The target was a protein containing a cold-shock domain (CSD), a fold known for binding single-stranded nucleic acids. The site lay across a face of β-strands, with exposed aromatic side chains bordered by charged and polar residues.

Target sequence: MEEINALIGPSLGKSPTKQPKAKRKPGVVISFDANKGYGFIKGHGRSIFFHINECDEMDTVNIPVGERVSYEVGKDSSGKRCAVNVKSEAKR

Starting binder, a 124-residue nanobody: EVQLVESGGGLVQPGGSLRLSCAASGFIFEPHNVIGWVRRAPGKGEELVARIEIYFGETSYADSVKGRFTISADISKNTAYLQMNSLRVEDTAVYYCARADDLRATRVSDFDYWGQGTLVTVSS

Modelled complex:
């Protein structure tokens, strides 16, 4: 669901404006380790790590290589780049 | 042009140390990659002596070198290293750097990019 916030925030001073929606990026699963519950997605740039805990609305028991997905770029607790809000785009 | 270039080989006495380097050019080590060192000794097949997972930094070693060899990578320099300590005559081999495009790579056949190799000779 795309959320568009039509309301303008407070005055233009230092008050924060409403955050834009996170940009979803397309990608393809290029590896998945079902025993450890993680894999990598290849999109436009370097591959990006994902854990099944960041997958939503998709079957995570065994994600096939070649699965089309969308995701947002985030960081894990160590500061490494990872995919979050990962969803299958295999509506086909 | 995609290349892996090894350096640091040479002649060393038993008990000595060498450090091998492997520089990638024409591509960069990706988070899902594995870098390995494979050696070929006279009269023997190829042996994967060490591997490192780029994203996790996890390493594994052949039993023949465990505790003596240490693999590492410096992603910012696009370079991997093999520190070889307590060298033995049986470590004499050509050492190849190799890249695999899958974190699950554990066998020589899983590696798709290879360097030219660097000779290590351990002799008294």
């Amino acid at each position: 669901m795309e959320e568009i916030n039509a309301l303008i925030g407070p005055s233009l001073g230092k008050s924060p404006t409403k955050q834009p929606k996170a940009k979803r990026k397309p990608g393809v699963v290029i590896s998945f380790d079902a025993n450890k519950g993680y894999g990598f997605i290849k999109g436009h740039g370097r591959s990006i790590f994902f854990h099944i805990n960041e997958c939503d609305e998709m079957d995570t028991v065994n994600i096939p290589v070649g699965e089309r997905v969308s995701y947002e770029v985030g960081k894990d607790s160590s500061g490494k780049r990872c995919a979050v809000n990962v969803k299958s785009e295999a509506k086909r | 042009e995609v290349q892996l270039v090894e350096s640091g080989g040479g002649l060393v006495q038993p008990g000595g140390s060498l450090r091998l380097s492997c520089a990638a050019s024409g591509f960069i080590f990706e988070p899902h990659n594995v870098i390995g060192w494979v050696r070929r000794a006279p009269g023997k097949g190829e042996e994967l002596v060490a591997r490192i997972e780029i994203y996790f930094g996890e390493t594994s070693y052949a039993d023949s070198v465990k505790g003596r060899f240490t693999i590492s990578a410096d992603i910012s320099k696009n370079t991997a290293y093999l520190q070889m300590n307590s060298l033995r005559v049986e470590d004499t081999a050509v050492y190849y750097c190799a890249r695999a495009d899958d974190l699950r790579a554990t066998r020589v056949s899983d590696f798709d990019y290879w360097g030219q190799g660097t000779l290590v000779t351990v002799s008294s």

Numbering is sequential along each chain and follows no antibody scheme. All structures and outcomes were computed, not measured, and real binding may differ.

## Candidate 1: F56M

In the binder's CDR2, F56 rested against target Y38 and F49. F56M was predicted to enhance affinity over the starting design. Methionine kept both contacts, while binder E53 gained bonds to target K36 and Y38, and binder H32 a backbone hydrogen bond to target S47. A flexible side chain may have let the loops settle. This candidate became the reference, the best design so far and the base for further mutations.

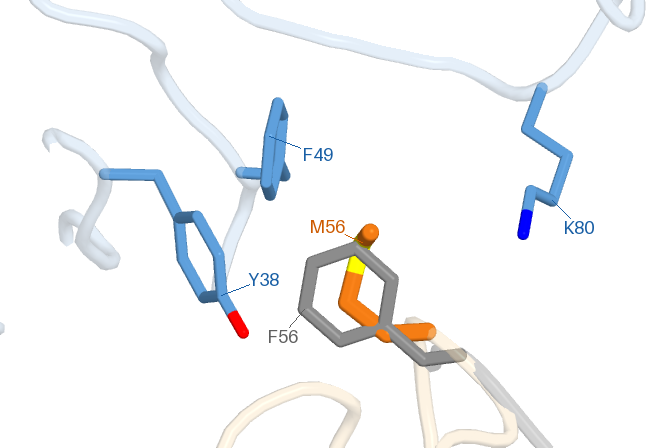
F56M near target Y38, F49 and K80, with the old side chain gray, the new one orange and target residues blue. Each close-up shows one of several predicted models, with close polar atoms joined by dashes; the discussion ignores those that don't recur across predictions.

## Candidate 2: L103F

L103 in CDR3 touched target S31, F32, D33, Y38 and F40, and its backbone hydrogen-bonded to S31. In this binder, L103F sharply reduced predicted binding. No reliable pose emerged to explain why, and leucine stayed.

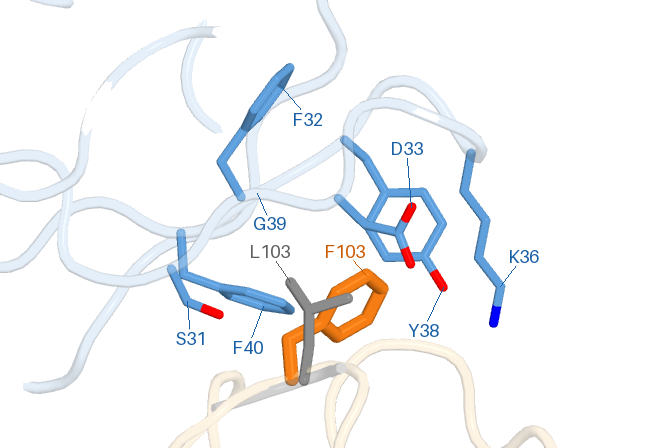
L103F laid onto the reference pose, near target S31, F32, D33, Y38 and F40.

## Candidate 3: Y55E and E58T

In CDR2, Y55 lay against target F40, F49 and K80 and hydrogen-bonded to D76, K80 and R81. Binder E58 formed a salt bridge with target K36. The binder bearing Y55E and E58T was expected to stick far worse than the reference. Its placement was uncertain. Trading a ring for an acid near target D76 was a plausible cause, though the mutations were not separated.

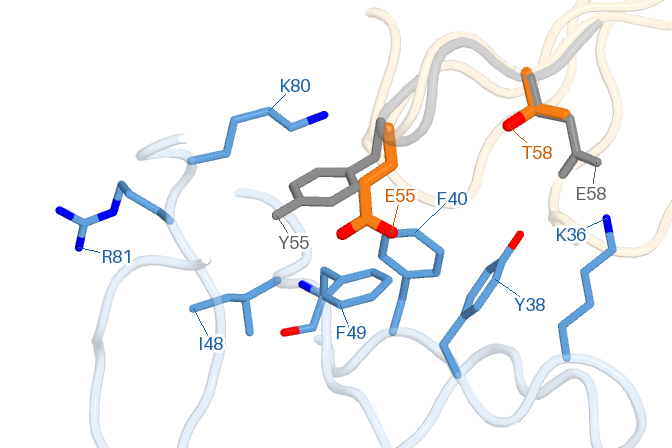
Y55E and E58T overlaid on the reference pose, near target K36, F40, F49 and K80.

## Candidate 4: N33Q

N33Q lengthened a CDR1 residue that had no stable target contact. The modelled interface was likely better than the reference's, and the mutation was carried forward. Glutamine made no stable contact either, leaving the gain unexplained.

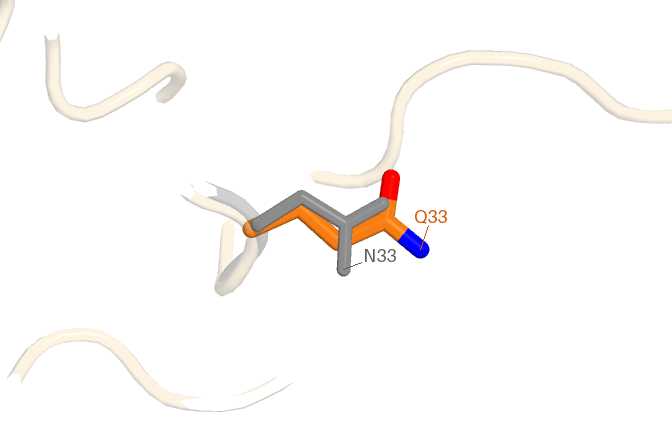
N33Q, with no target residue close enough to draw.

## Candidate 5: Y55I

Y55I replaced the CDR2 tyrosine lying against target F40, F49 and K80. It was predicted to reduce affinity greatly relative to the reference. No dependable pose was found. Isoleucine is hydrophobic, but probably could not replace the ring's flat surface or the hydrogen bond to target D76.

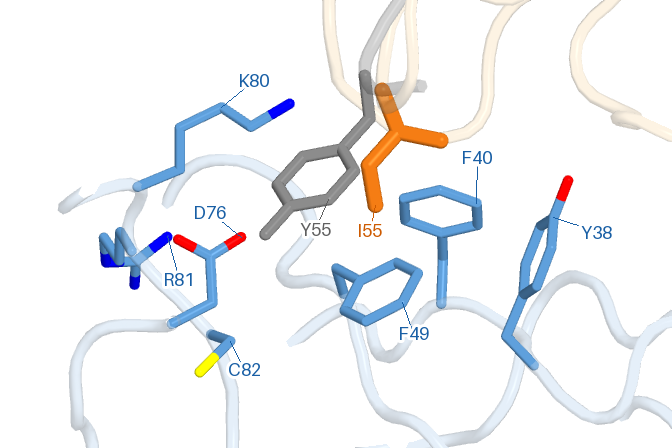
Y55I laid onto the reference pose, near target F40, F49, D76 and K80.

## Candidate 6: L103W

L103W enlarged the CDR3 residue covering target S31 to D33, Y38 and F40. In this binder, it left predicted binding about the same. Tryptophan also reached target G39, but the backbone bond to S31 disappeared, as did binder E53's bonds to target K36 and Y38. Gains and losses may have cancelled, and the reference stood.

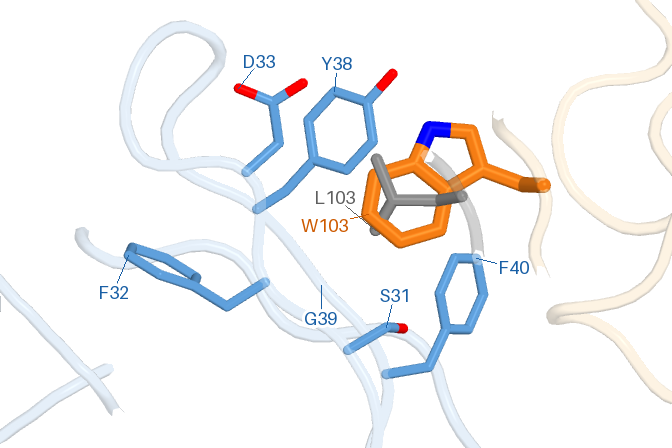
L103W beside target S31, F32, D33, Y38, G39 and F40.

## Candidate 7: E53F

E53 in CDR2 formed a salt bridge with target K36 and a hydrogen bond with Y38. With E53F, the binder was expected to hold far more weakly than the reference. Phenylalanine touched target F40 but could make neither bond, and binder M56 lost contact with target F49. The position appeared to need a polar partner.

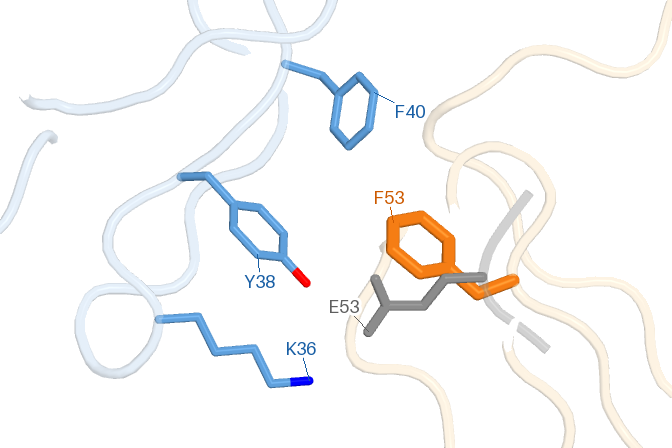
E53F beside target K36, Y38 and F40.

## Candidate 8: P31D

P31 in CDR1 sat against target F40 and S47. The computed interface for P31D was likely far worse than the reference's. Aspartate kept only F40, and binder H32 and L103 also lost contacts. Proline probably both shaped the loop and suited the aromatic surface better than a charge did.

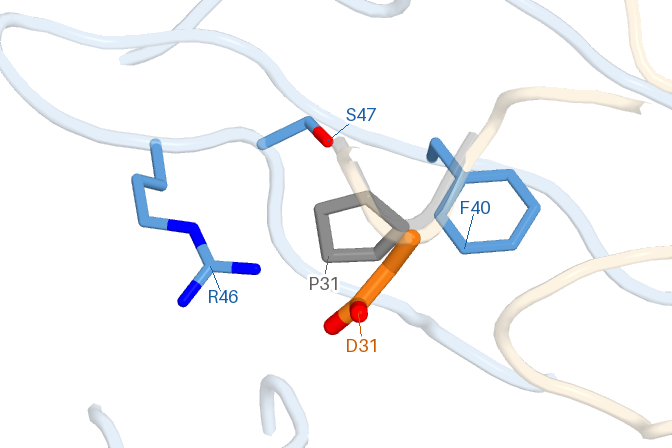
P31D beside target F40, R46 and S47.

## Candidate 9: Y55R and L103N

Y55 in CDR2 and L103 in CDR3 both touched target F40 and its surroundings. Together, Y55R and L103N were predicted to lower affinity far below the reference's. The binder could not be placed reliably. Losing hydrophobic cover over the aromatic face was a likely cause, with each mutation's share unknown.

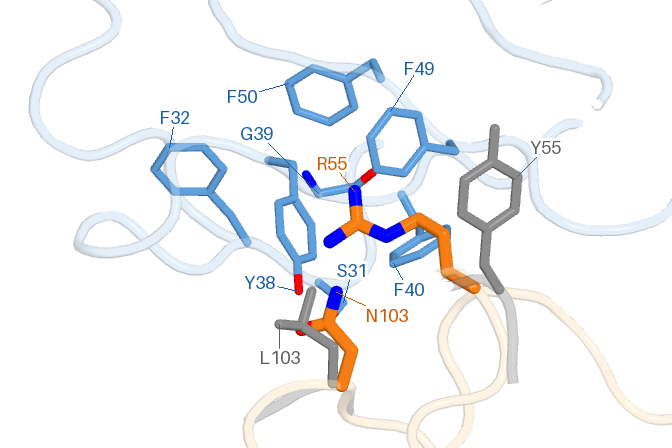
Y55R and L103N overlaid on the reference pose, near target Y38, F40 and F49.

## Candidate 10: H32T and R104T

H32 in CDR1 touched target I30 and F40 and hydrogen-bonded to S47. R104 in CDR3 bonded to the backbone of target F32 and leaned on D33. In this binder, H32T with R104T greatly reduced modelled binding. No clear pose emerged. Threonine may have been too short at either position or both.

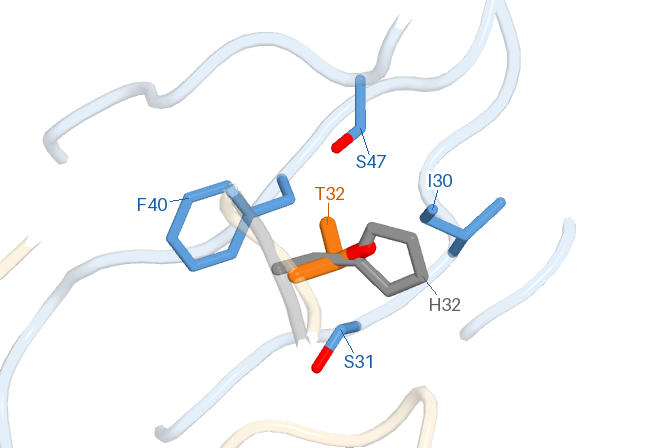
H32T laid onto the reference pose, near target I30, S31, F40 and S47.

## Candidate 11: R104L

R104L changed only the CDR3 arginine that met target F32 and D33. This binder was expected to stick less well than the reference. Leucine still touched D33 but lost the hydrogen bond to F32, and binder L103 also lost contact with F32. That bond may have steadied the loop.

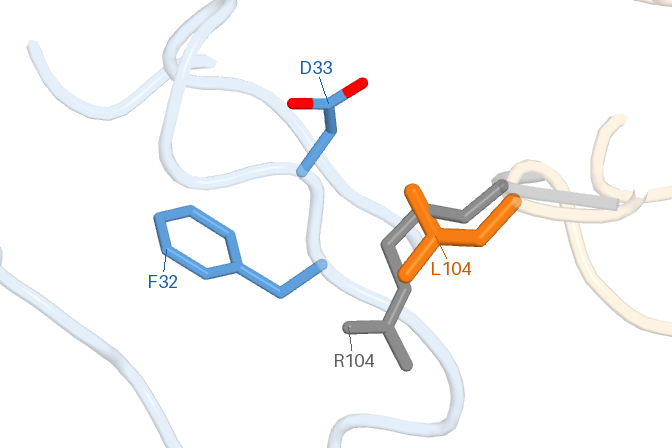
R104L beside target F32 and D33.

## Candidate 12: I28E

I28 in CDR1 rested on target R46. The modelled interface for I28E was likely on a par with the reference's. Glutamate exchanged packing for a salt bridge with R46, perhaps an even trade once the cost of shedding water was paid. Isoleucine was retained.

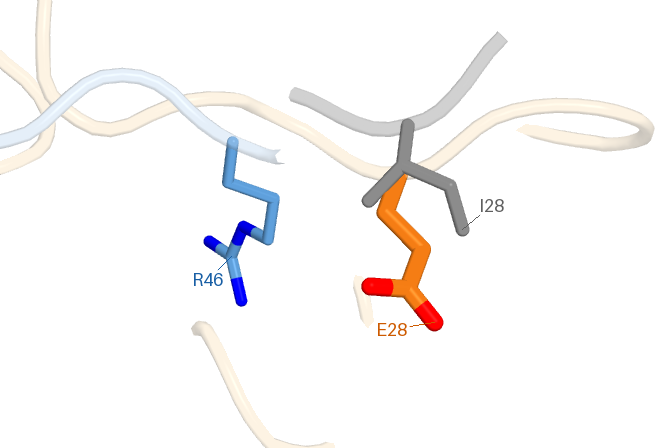
I28E beside target R46.

## Candidate 13: E30W

E30 in CDR1 formed a salt bridge with target K42, touched R46 and hydrogen-bonded to S47. Compared with the reference, E30W was predicted to reduce affinity severely. The pose was unresolved, but a bulky neutral ring presumably could not reproduce the carboxylate's bonds.

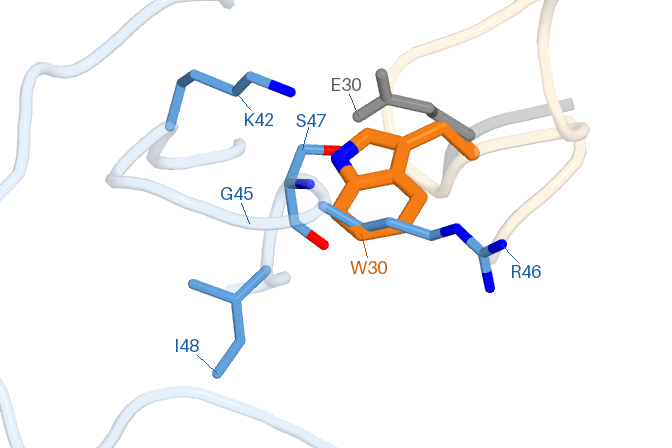
E30W overlaid on the reference pose, near target K42, R46 and S47.

## Candidate 14: Y55V

Y55V shortened the CDR2 residue spanning target F40, F49, D76 and K80. In this binder, it strongly reduced predicted binding. Again there was no trustworthy pose, consistent with a need for tyrosine's ring and reach.

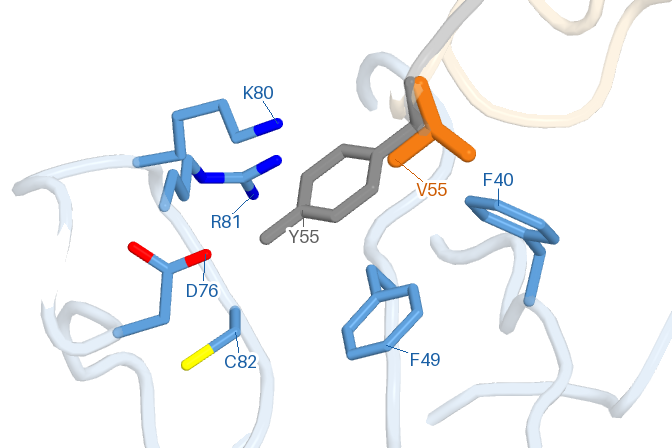
Y55V laid onto the reference pose, near target F40, F49, D76 and K80.

## Candidate 15: E58S and L103F

E58 in CDR2 paired with target K36, while L103 in CDR3 covered target S31 to D33, Y38 and F40. The binder bearing E58S and L103F was expected to stick far better than the reference, and replaced it.

Serine made no stable contact. Phenylalanine covered leucine's patch plus target G39, setting a ring among aromatic partners. Binder R51 no longer sat near the like-charged target K36, although hydrogen bonds to target S31 and R81 were lost. Better packing and less repulsion may have outweighed those losses. L103F had fared badly without N33Q and E58S, so its effect apparently depended on context, and neither new mutation could be credited alone.

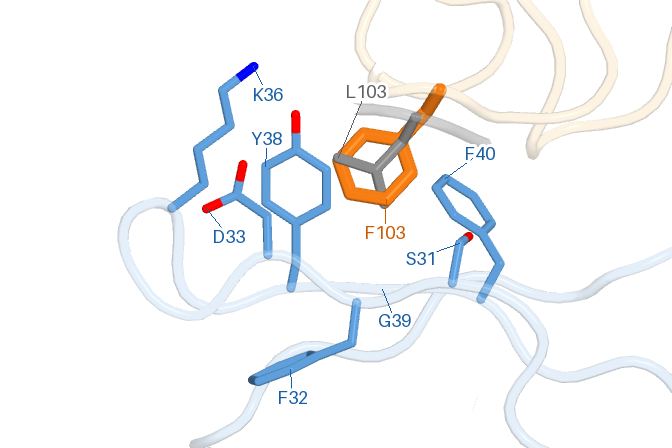
L103F beside target S31, F32, D33, K36, Y38, G39 and F40.

## Candidate 16: F29L

F29 in CDR1 only grazed target R46. The computed interface for F29L was likely equal to the reference's. Leucine made no lasting contact, suggesting that the position contributed little directly. The reference was unchanged.

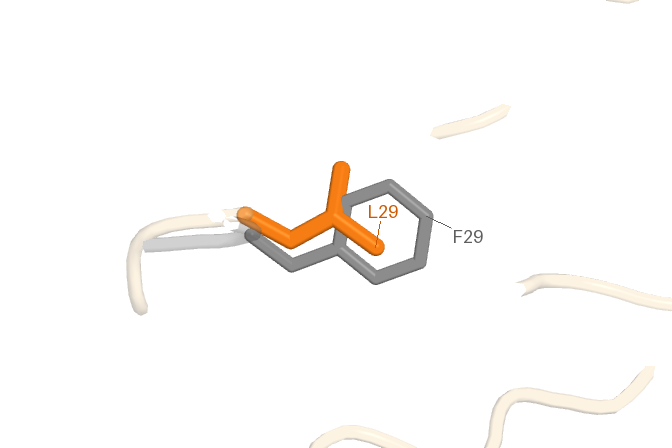
F29L, with no target residue near enough to show.

## Candidate 17: F103D

F103 in CDR3 covered target S31 to D33 and Y38 to F40. F103D was predicted to reduce affinity greatly compared with the reference. The binder took a different pose, with aspartate forming a salt bridge to target K80. A small acid probably suited neither the aromatic patch nor the nearby target D33.

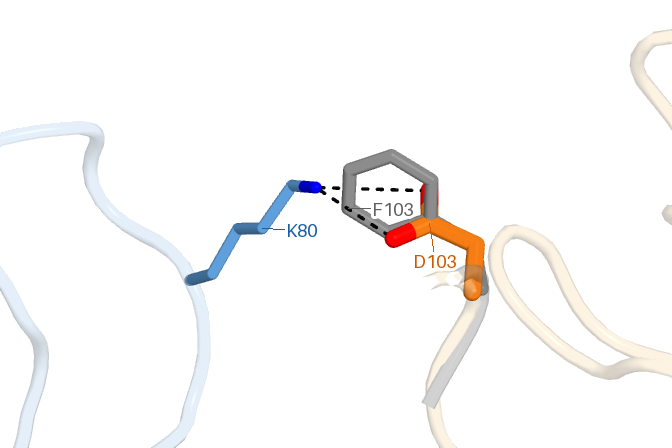
F103D near target K80, with the earlier binder laid onto the new pose.

## Final design

Candidate 15 was the best overall, carrying N33Q, F56M, E58S and L103F. It was predicted to bind far better than the start, with a confidently modelled interface.

Final sequence: EVQLVESGGGLVQPGGSLRLSCAASGFIFEPHQVIGWVRRAPGKGEELVARIEIYMGSTSYADSVKGRFTISADISKNTAYLQMNSLRVEDTAVYYCARADDFRATRVSDFDYWGQGTLVTVSS

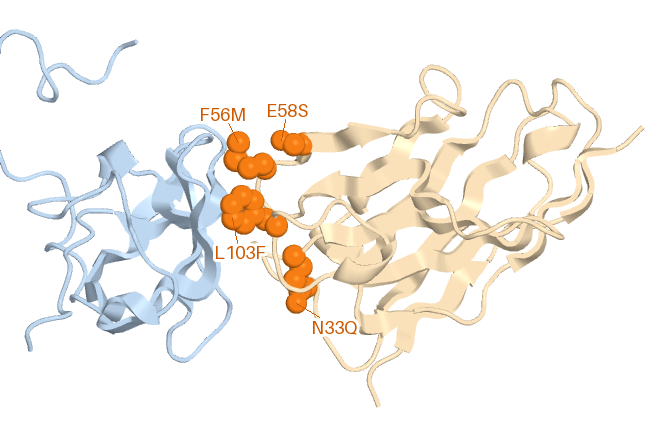
The final complex, with the target pale blue, the binder pale orange and side chains differing from the start as orange spheres.

## What the predictions favored

The predictions favored covering target Y38, F40 and F49 with rings and hydrophobic side chains: binder P31, H32, Y55, a flexible M56 and a large nonpolar residue at 103. Phenylalanine served there in the best design, alongside Q33 and S58.

Around that core, they favored polar partners: binder E30 for target K42 and S47, binder E53 for target K36 and Y38, and binder R104 for the backbone of target F32. Binder positions 28 and 29 tolerated the mutations tried.

The changes to avoid in the binder, by these predictions, were replacing Y55, placing an acid at 31 or 103, and exchanging E30, E53 or R104 for hydrophobic residues.